# Mutating a nanobody against a nucleotidyl transferase domain protein

The starting design is a nanobody seated against a helix and its flanking loops on the target, a polymerase nucleotidyl transferase domain-containing protein from the Microgenomates group. All structures and binding outcomes here are predictions, with no measurements behind them.

Target, possibly a single domain: MIVNPFEPELIDKMSQVLKKNDVVYAGIFGSYAKNMQKNESDIDLLIEFNPHKRKTLFDMEDIQYELQNIFNKKVDLVTKNSLNKYIKNEIENSVKVIYG

Starting nanobody: EVQLVESGGGLVQPGGSLRLSCAASGRTFSRLNMGWFRQAPGQEREFVALIIGGDDGTDYSDSAKGRFTISRDNAKNTVYLQMNSLKPEDTGVYFCAATDHGGEIKRYWGQGTQVTVSS

In silico complex, binder last:
Amino acid sequence: MIVNPFEPELIDKMSQVLKKNDVVYAGIFGSYAKNMQKNESDIDLLIEFNPHKRKTLFDMEDIQYELQNIFNKKVDLVTKNSLNKYIKNEIENSVKVIYG
Amino acid sequence: EVQLVESGGGLVQPGGSLRLSCAASGRTFSRLNMGWFRQAPGQEREFVALIIGGDDGTDYSDSAKGRFTISRDNAKNTVYLQMNSLKPEDTGVYFCAATDHGGEIKRYWGQGTQVTVSS
């Protein structure tokens, strides 16, 4: 089924997971941000960690696991630091900011 | 579905070396992201090292860099942590961790192996 990740209850649950994992910025991009999602669409989430906290791939996996349980859909996490300049402008034009 | 068994812990003098092993069961070993955490008495569990499934990229904590090496032997379904130049601060229980990405993300933990660095 298509999920609406912008429902207030889901936004609250997602925000709680992200904040407890030291995420200081979050936004949805991709098909869900453009309202072009299909049943099989992944939720694409752009995040930024607190720069004063040591984070690893294991931390990304923990967040991904919890969010996938909340949405019952695959969630793809992308950090701002991983964006190259050619993709960055496209994503920033379409991102729907959750907080930060 | 994935079981992890650590071995190789023990008592060692400062400056010594130990090699930890983590044997994994399962049909997807080579794609597992695997690593090591440790927990000293009275402290929270902390990251030590990881090795990425597939491409074998590695990452280390600041305290492990230059002294510890994580490696993988896919034929033996085993991840190793070579620990050199051990210090008393390295004392703790070392836990192997693995994440399987085939379908739902699942994290697995071993039971831990004790490392004690003391004269």

Numbering runs sequentially along each chain, without an antibody scheme. The binder's Phe37, Phe47 and Leu50 gather around target Phe58, while its Asn33, Thr99 and His101 hydrogen-bond to target Glu61. Each variant is built on, and compared with, the best design so far.

## Histidine in place of Arg107

Can histidine stand in for this CDR3 arginine? The mutation is predicted to impair binding severely. Arginine forms salt bridges with target Glu61 and Asp62, rests on Phe58 and hydrogen-bonds to its backbone. With histidine, shorter and mostly uncharged, no reliable pose emerges.

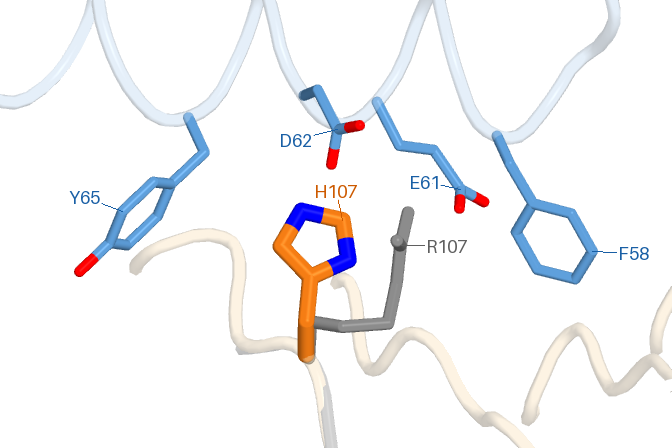
Histidine in place of Arg107, overlaid on the earlier pose near target Phe58, Glu61 and Asp62, with the old side chain gray, the new orange and target residues blue. These views use one predicted model apiece and draw its polar contacts as dashes; some don't hold up in repeat predictions, and the text doesn't count them.

## Glycine in place of Asp55

What does removing a CDR2 side chain do? Predicted binding improves, and Gly55 is carried forward. Neither residue steadily touches the target, although binder Ile105 gains a backbone hydrogen bond to target Gln68. The contacts leave the cause unclear.

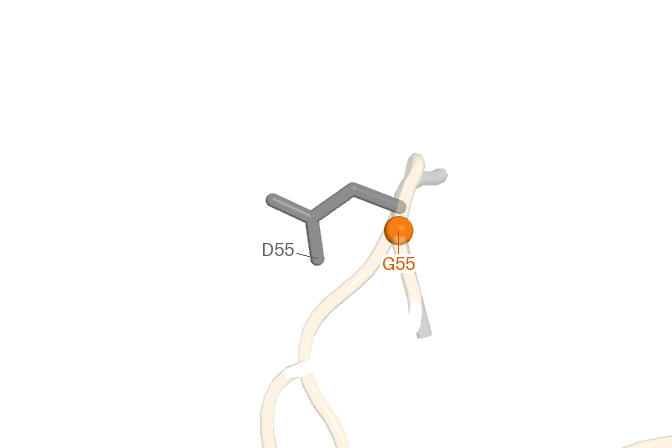
Glycine in place of Asp55, with no target residue close enough to draw.

## Tryptophan in place of Gly103

How does a large ring fare in CDR3? It is predicted to impair binding. Glycine grazes target Lys74, whereas tryptophan finds no steady partner, and binder Ile105 loses its backbone bond to target Gln68.

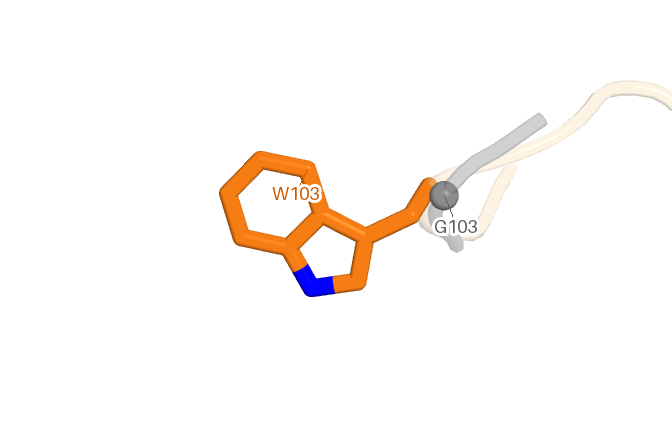
Tryptophan in place of Gly103, with no target residue close enough to draw.

## Glutamine, asparagine and aspartate in place of Asn33, Leu50 and Ile105

What follows from three polar replacements? Predicted binding is greatly impaired, with no dependable pose. The original residues touch target Leu57, Phe58, Glu61, Gln64 and Gln68. Lost hydrophobic packing may contribute, but no single mutation can be blamed.

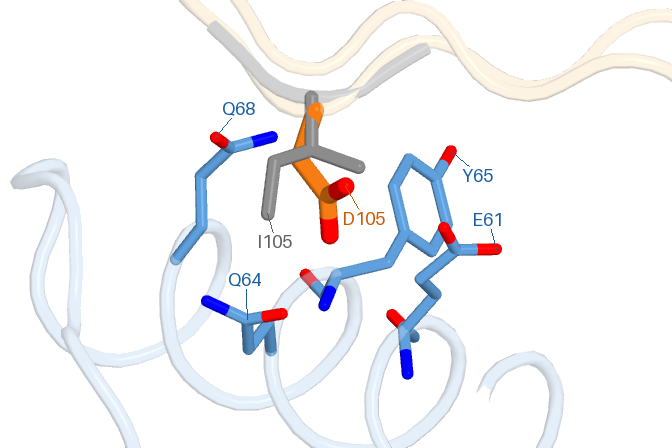
Aspartate in place of Ile105, overlaid on the earlier pose near target Gln64, Tyr65 and Gln68.

## Aspartate in place of Asn33

Does an acid of the same shape suit CDR1? A steep drop in binding is predicted, and the pose becomes uncertain. Asparagine lies against target Leu57 and hydrogen-bonds to Glu61. Aspartate lacks the amide donor and probably repels that glutamate.

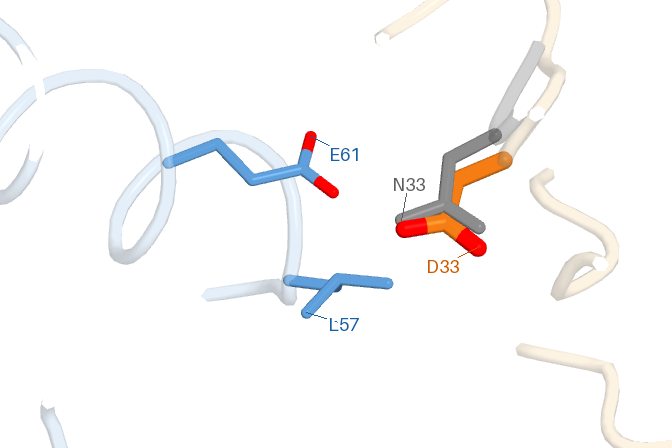
Aspartate in place of Asn33, beside target Leu57 and Glu61.

## Isoleucine in place of Ala97

What about more bulk at the base of CDR3? Binding is predicted to suffer. Alanine only brushes target Phe58, and isoleucine presses against it. Added contact is not automatically useful, and here it may crowd the ring.

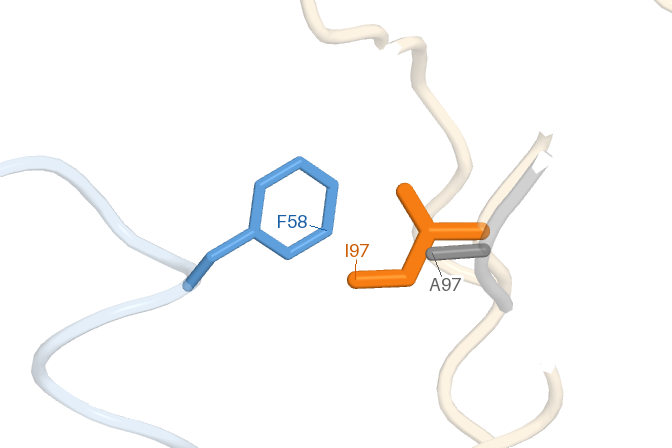
Isoleucine in place of Ala97, beside target Phe58.

## Arginine in place of Thr99

How does another positive charge fare in CDR3? It is predicted to impair binding drastically, leaving no trustworthy pose. Threonine fits against target Glu61 and hydrogen-bonds to it. Arginine complements the charge but is probably too large for the space.

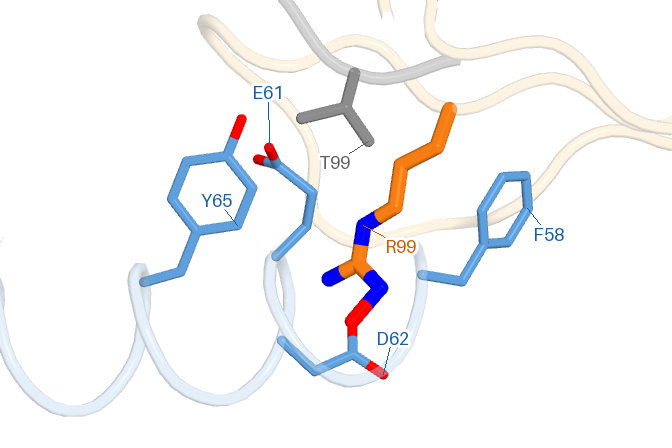
Arginine in place of Thr99, near target Phe58, Glu61 and Asp62.

## Proline in place of Glu104

What happens when CDR3 receives a proline? The mutation is predicted to improve binding and is kept. Glutamate leans on target Gln68, which proline scarcely reaches, so the benefit may come from a stiffer loop or the removal of a negative charge.

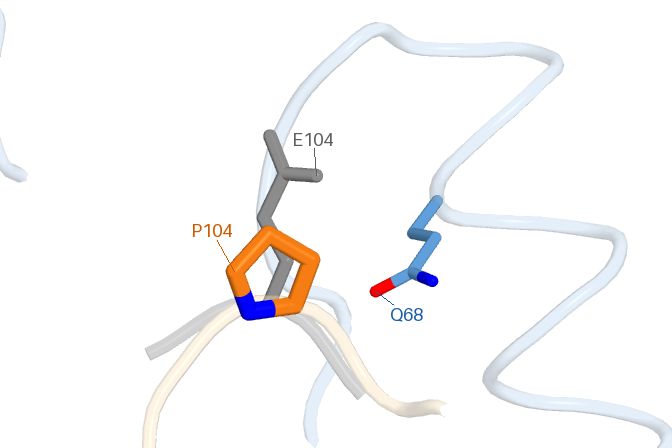
Proline in place of Glu104, beside target Gln68.

## Tyrosine, leucine and glutamine in place of Leu50, Ala97 and Arg107

How does this trio around target Phe58 perform? It is predicted to impair binding. Binder Tyr50 extends beyond target Phe58 to Leu57 and hydrogen-bonds to Glu61, while binder Leu97 meets Phe58. Binder Gln107 touches target Tyr65 but makes neither of arginine's salt bridges. That loss plausibly outweighs the new contacts, though the effects cannot be separated.

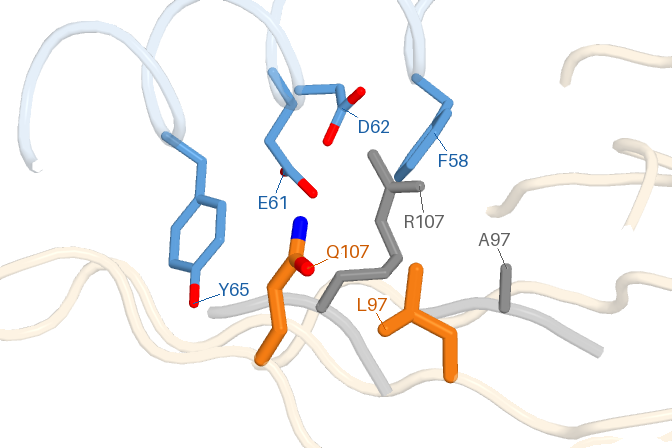
Glutamine in place of Arg107 and leucine in place of Ala97, near target Phe58, Glu61, Asp62 and Tyr65.

## Tryptophan in place of Gly103, beside Pro104

Does a new neighbor alter tryptophan's effect? Predicted binding stays about level, and the mutation is not kept. The ring now lies against target Lys73 and Lys74, where glycine has no steady contact. Since it was harmful beside binder Glu104, proline may position it differently.

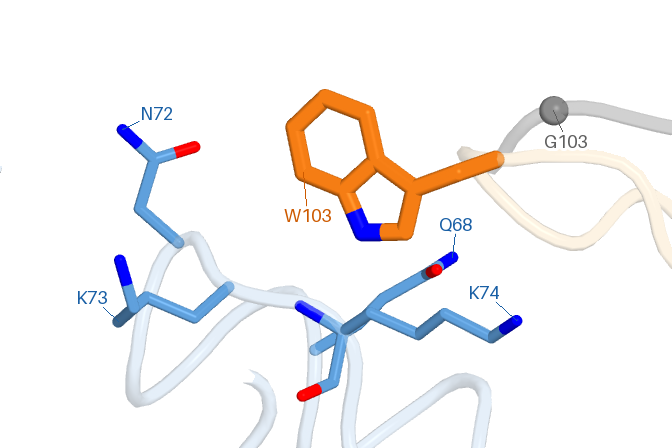
Tryptophan in place of Gly103, near target Gln68, Asn72, Lys73 and Lys74.

## Alanine, tryptophan and leucine in place of Gly53, Gly103 and Ile105

And tryptophan with two further mutations? Together they are predicted to improve binding, and all are carried forward. Binder Trp103 spreads across target Gln68, Asn72, Lys73 and Lys74. Binder Leu105 retains isoleucine's contact with target Gln64 and backbone bond to Gln68, and adds Tyr65. Binder Ala53, like glycine, has no steady contact. The gain belongs to the combination, and comes despite binder Lys65 approaching the like-charged target Arg54.

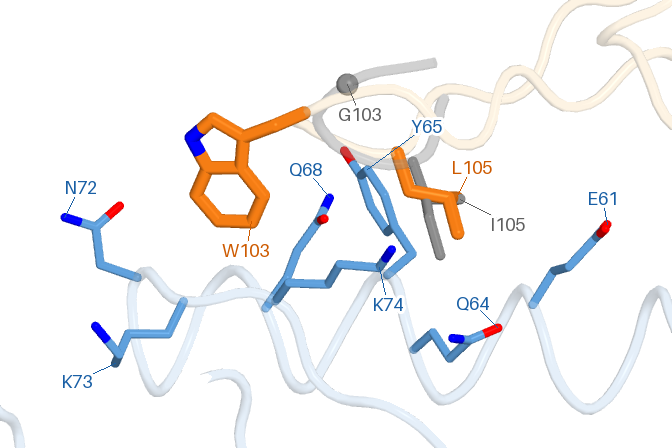
Leucine in place of Ile105 and tryptophan in place of Gly103, near target Gln64, Tyr65, Gln68 and Asn72 to Lys74.

## Tyrosine in place of Arg107

Can an aromatic ring take this position? Predicted binding falls sharply, and no convincing pose remains. Tyrosine could in principle rest on target Phe58, but it cannot replace arginine's salt bridges to Glu61 and Asp62.

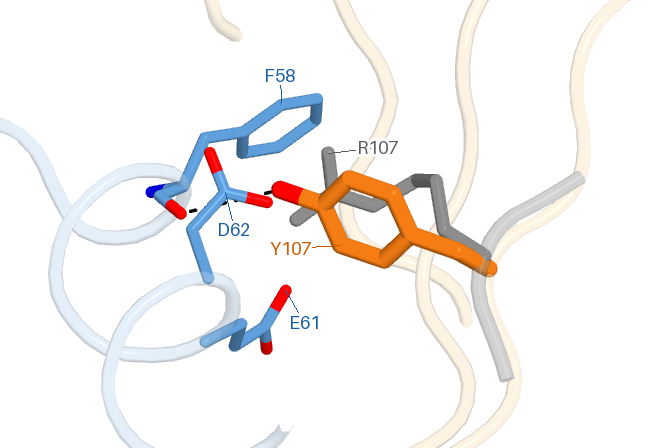
Tyrosine in place of Arg107, near target Phe58, Glu61 and Asp62.

## Leucine, phenylalanine and serine in place of Ala97, His101 and Leu105

What comes of redistributing hydrophobic groups along CDR3? The set is predicted to impair binding heavily, and the pose is unresolved. Phenylalanine cannot supply histidine's hydrogen bond to target Glu61, serine offers little surface to Gln64 and Tyr65, and leucine may crowd Phe58. Any of these could contribute.

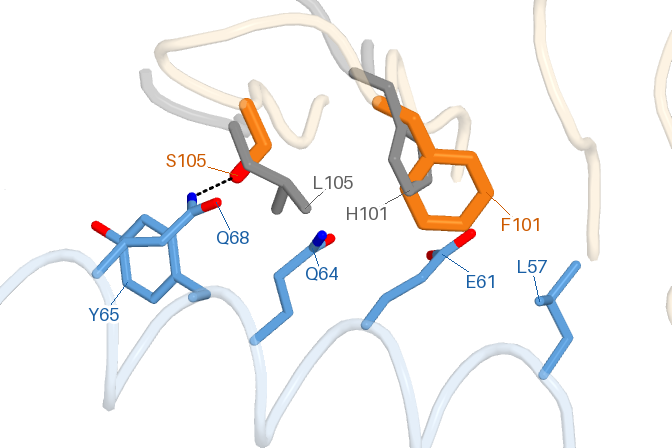
Serine in place of Leu105 and phenylalanine in place of His101, near target Leu57, Glu61, Gln64 and Tyr65.

## Valine in place of Leu105

Does one carbon matter here? The model predicts impaired binding. Valine keeps the backbone bond to target Gln68 but appears too short to reach Gln64 and Tyr65. Binder His101 also loses its hydrogen bond to target Glu61.

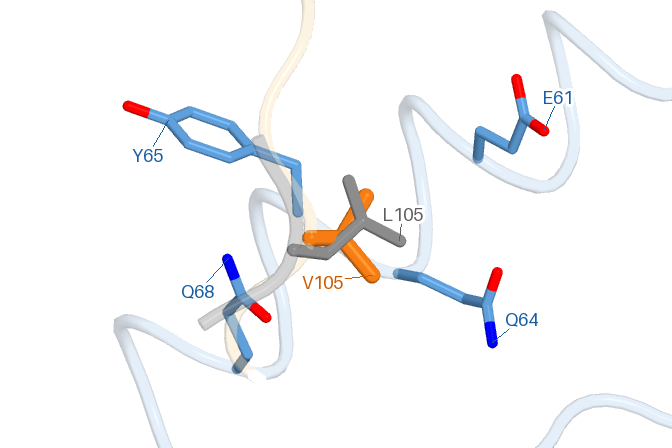
Valine in place of Leu105, near target Glu61, Gln64, Tyr65 and Gln68.

## Isoleucine, asparagine and aspartate in place of Met34, Thr99 and Trp103

How do these CDR1 and CDR3 mutations combine? A large loss of binding is predicted, without a credible pose. Methionine only skims target Phe58, but threonine bonds to Glu61 and tryptophan covers the Asn72 to Lys74 loop. Aspartate might attract those lysines, yet it lacks the ring's broad surface. Individual effects remain unknown.

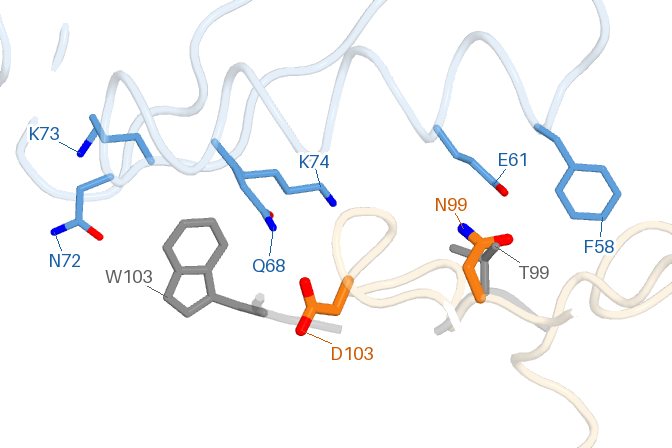
Aspartate in place of Trp103 and asparagine in place of Thr99, overlaid on the earlier pose near target Glu61, Lys73 and Lys74.

## Lysine in place of Arg107

Is positive charge alone sufficient? Lysine is predicted to impair binding severely. It keeps the salt bridge to target Asp62 but loses Glu61 and both Phe58 contacts, and binder Leu105 loses its backbone bond to target Gln68. Arginine's flat guanidinium group seems to serve several partners at once, which a single amine cannot.

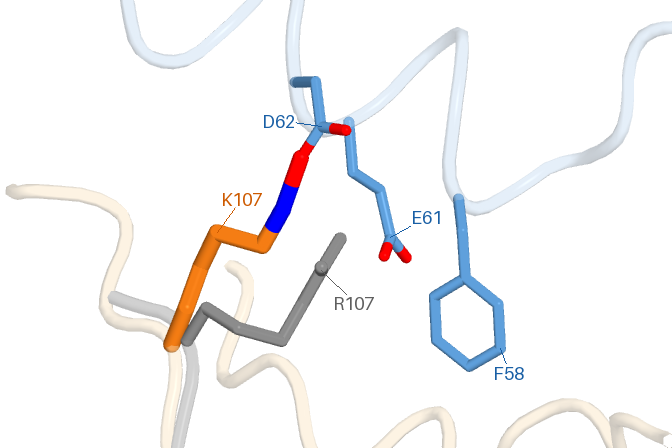
Lysine in place of Arg107, near target Phe58, Glu61 and Asp62.

## What the target wants from a binder

The best design carries Ala53, Gly55, Trp103, Pro104 and Leu105. It is predicted to bind far better than the start, though its modelled interface is only moderately certain.

Final nanobody: EVQLVESGGGLVQPGGSLRLSCAASGRTFSRLNMGWFRQAPGQEREFVALIIAGGDGTDYSDSAKGRFTISRDNAKNTVYLQMNSLKPEDTGVYFCAATDHGWPLKRYWGQGTQVTVSS

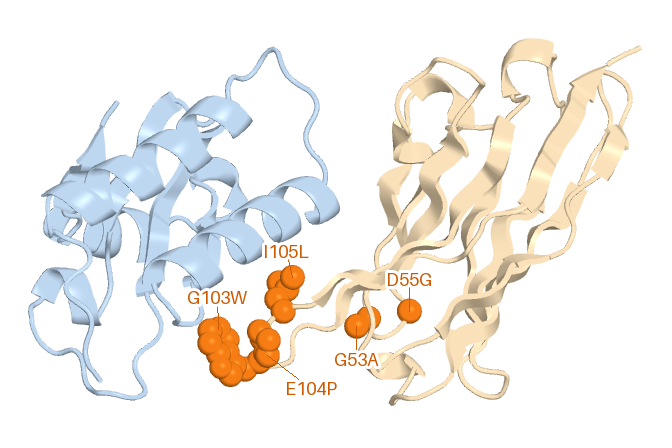
The whole final complex, with the target pale blue, the binder pale orange and side chains that differ from the start as orange spheres.

The predictions favor a hydrophobic seat for target Leu57 and Phe58, formed by binder Phe37, Phe47 and Leu50, with a small residue at binder position 97. Target Glu61 suits compact, neutral hydrogen-bonding partners: binder Asn33, Thr99 and His101. Binder Arg107 joins these patches and bridges to target Asp62, and every variant replacing it fares worse.

Toward one edge, the favored arrangement is binder Leu105 against target Gln64 and Tyr65, with Pro104 beside a Trp103 that covers the target's lysine-bearing loop. At the other, the binder's own Asp62 pairs with target Arg54.

On the binder, the predictions argue against an acid at 33, extra bulk at 97 or 99, a shorter side chain at 105, and tryptophan at 103 without its accompanying mutations.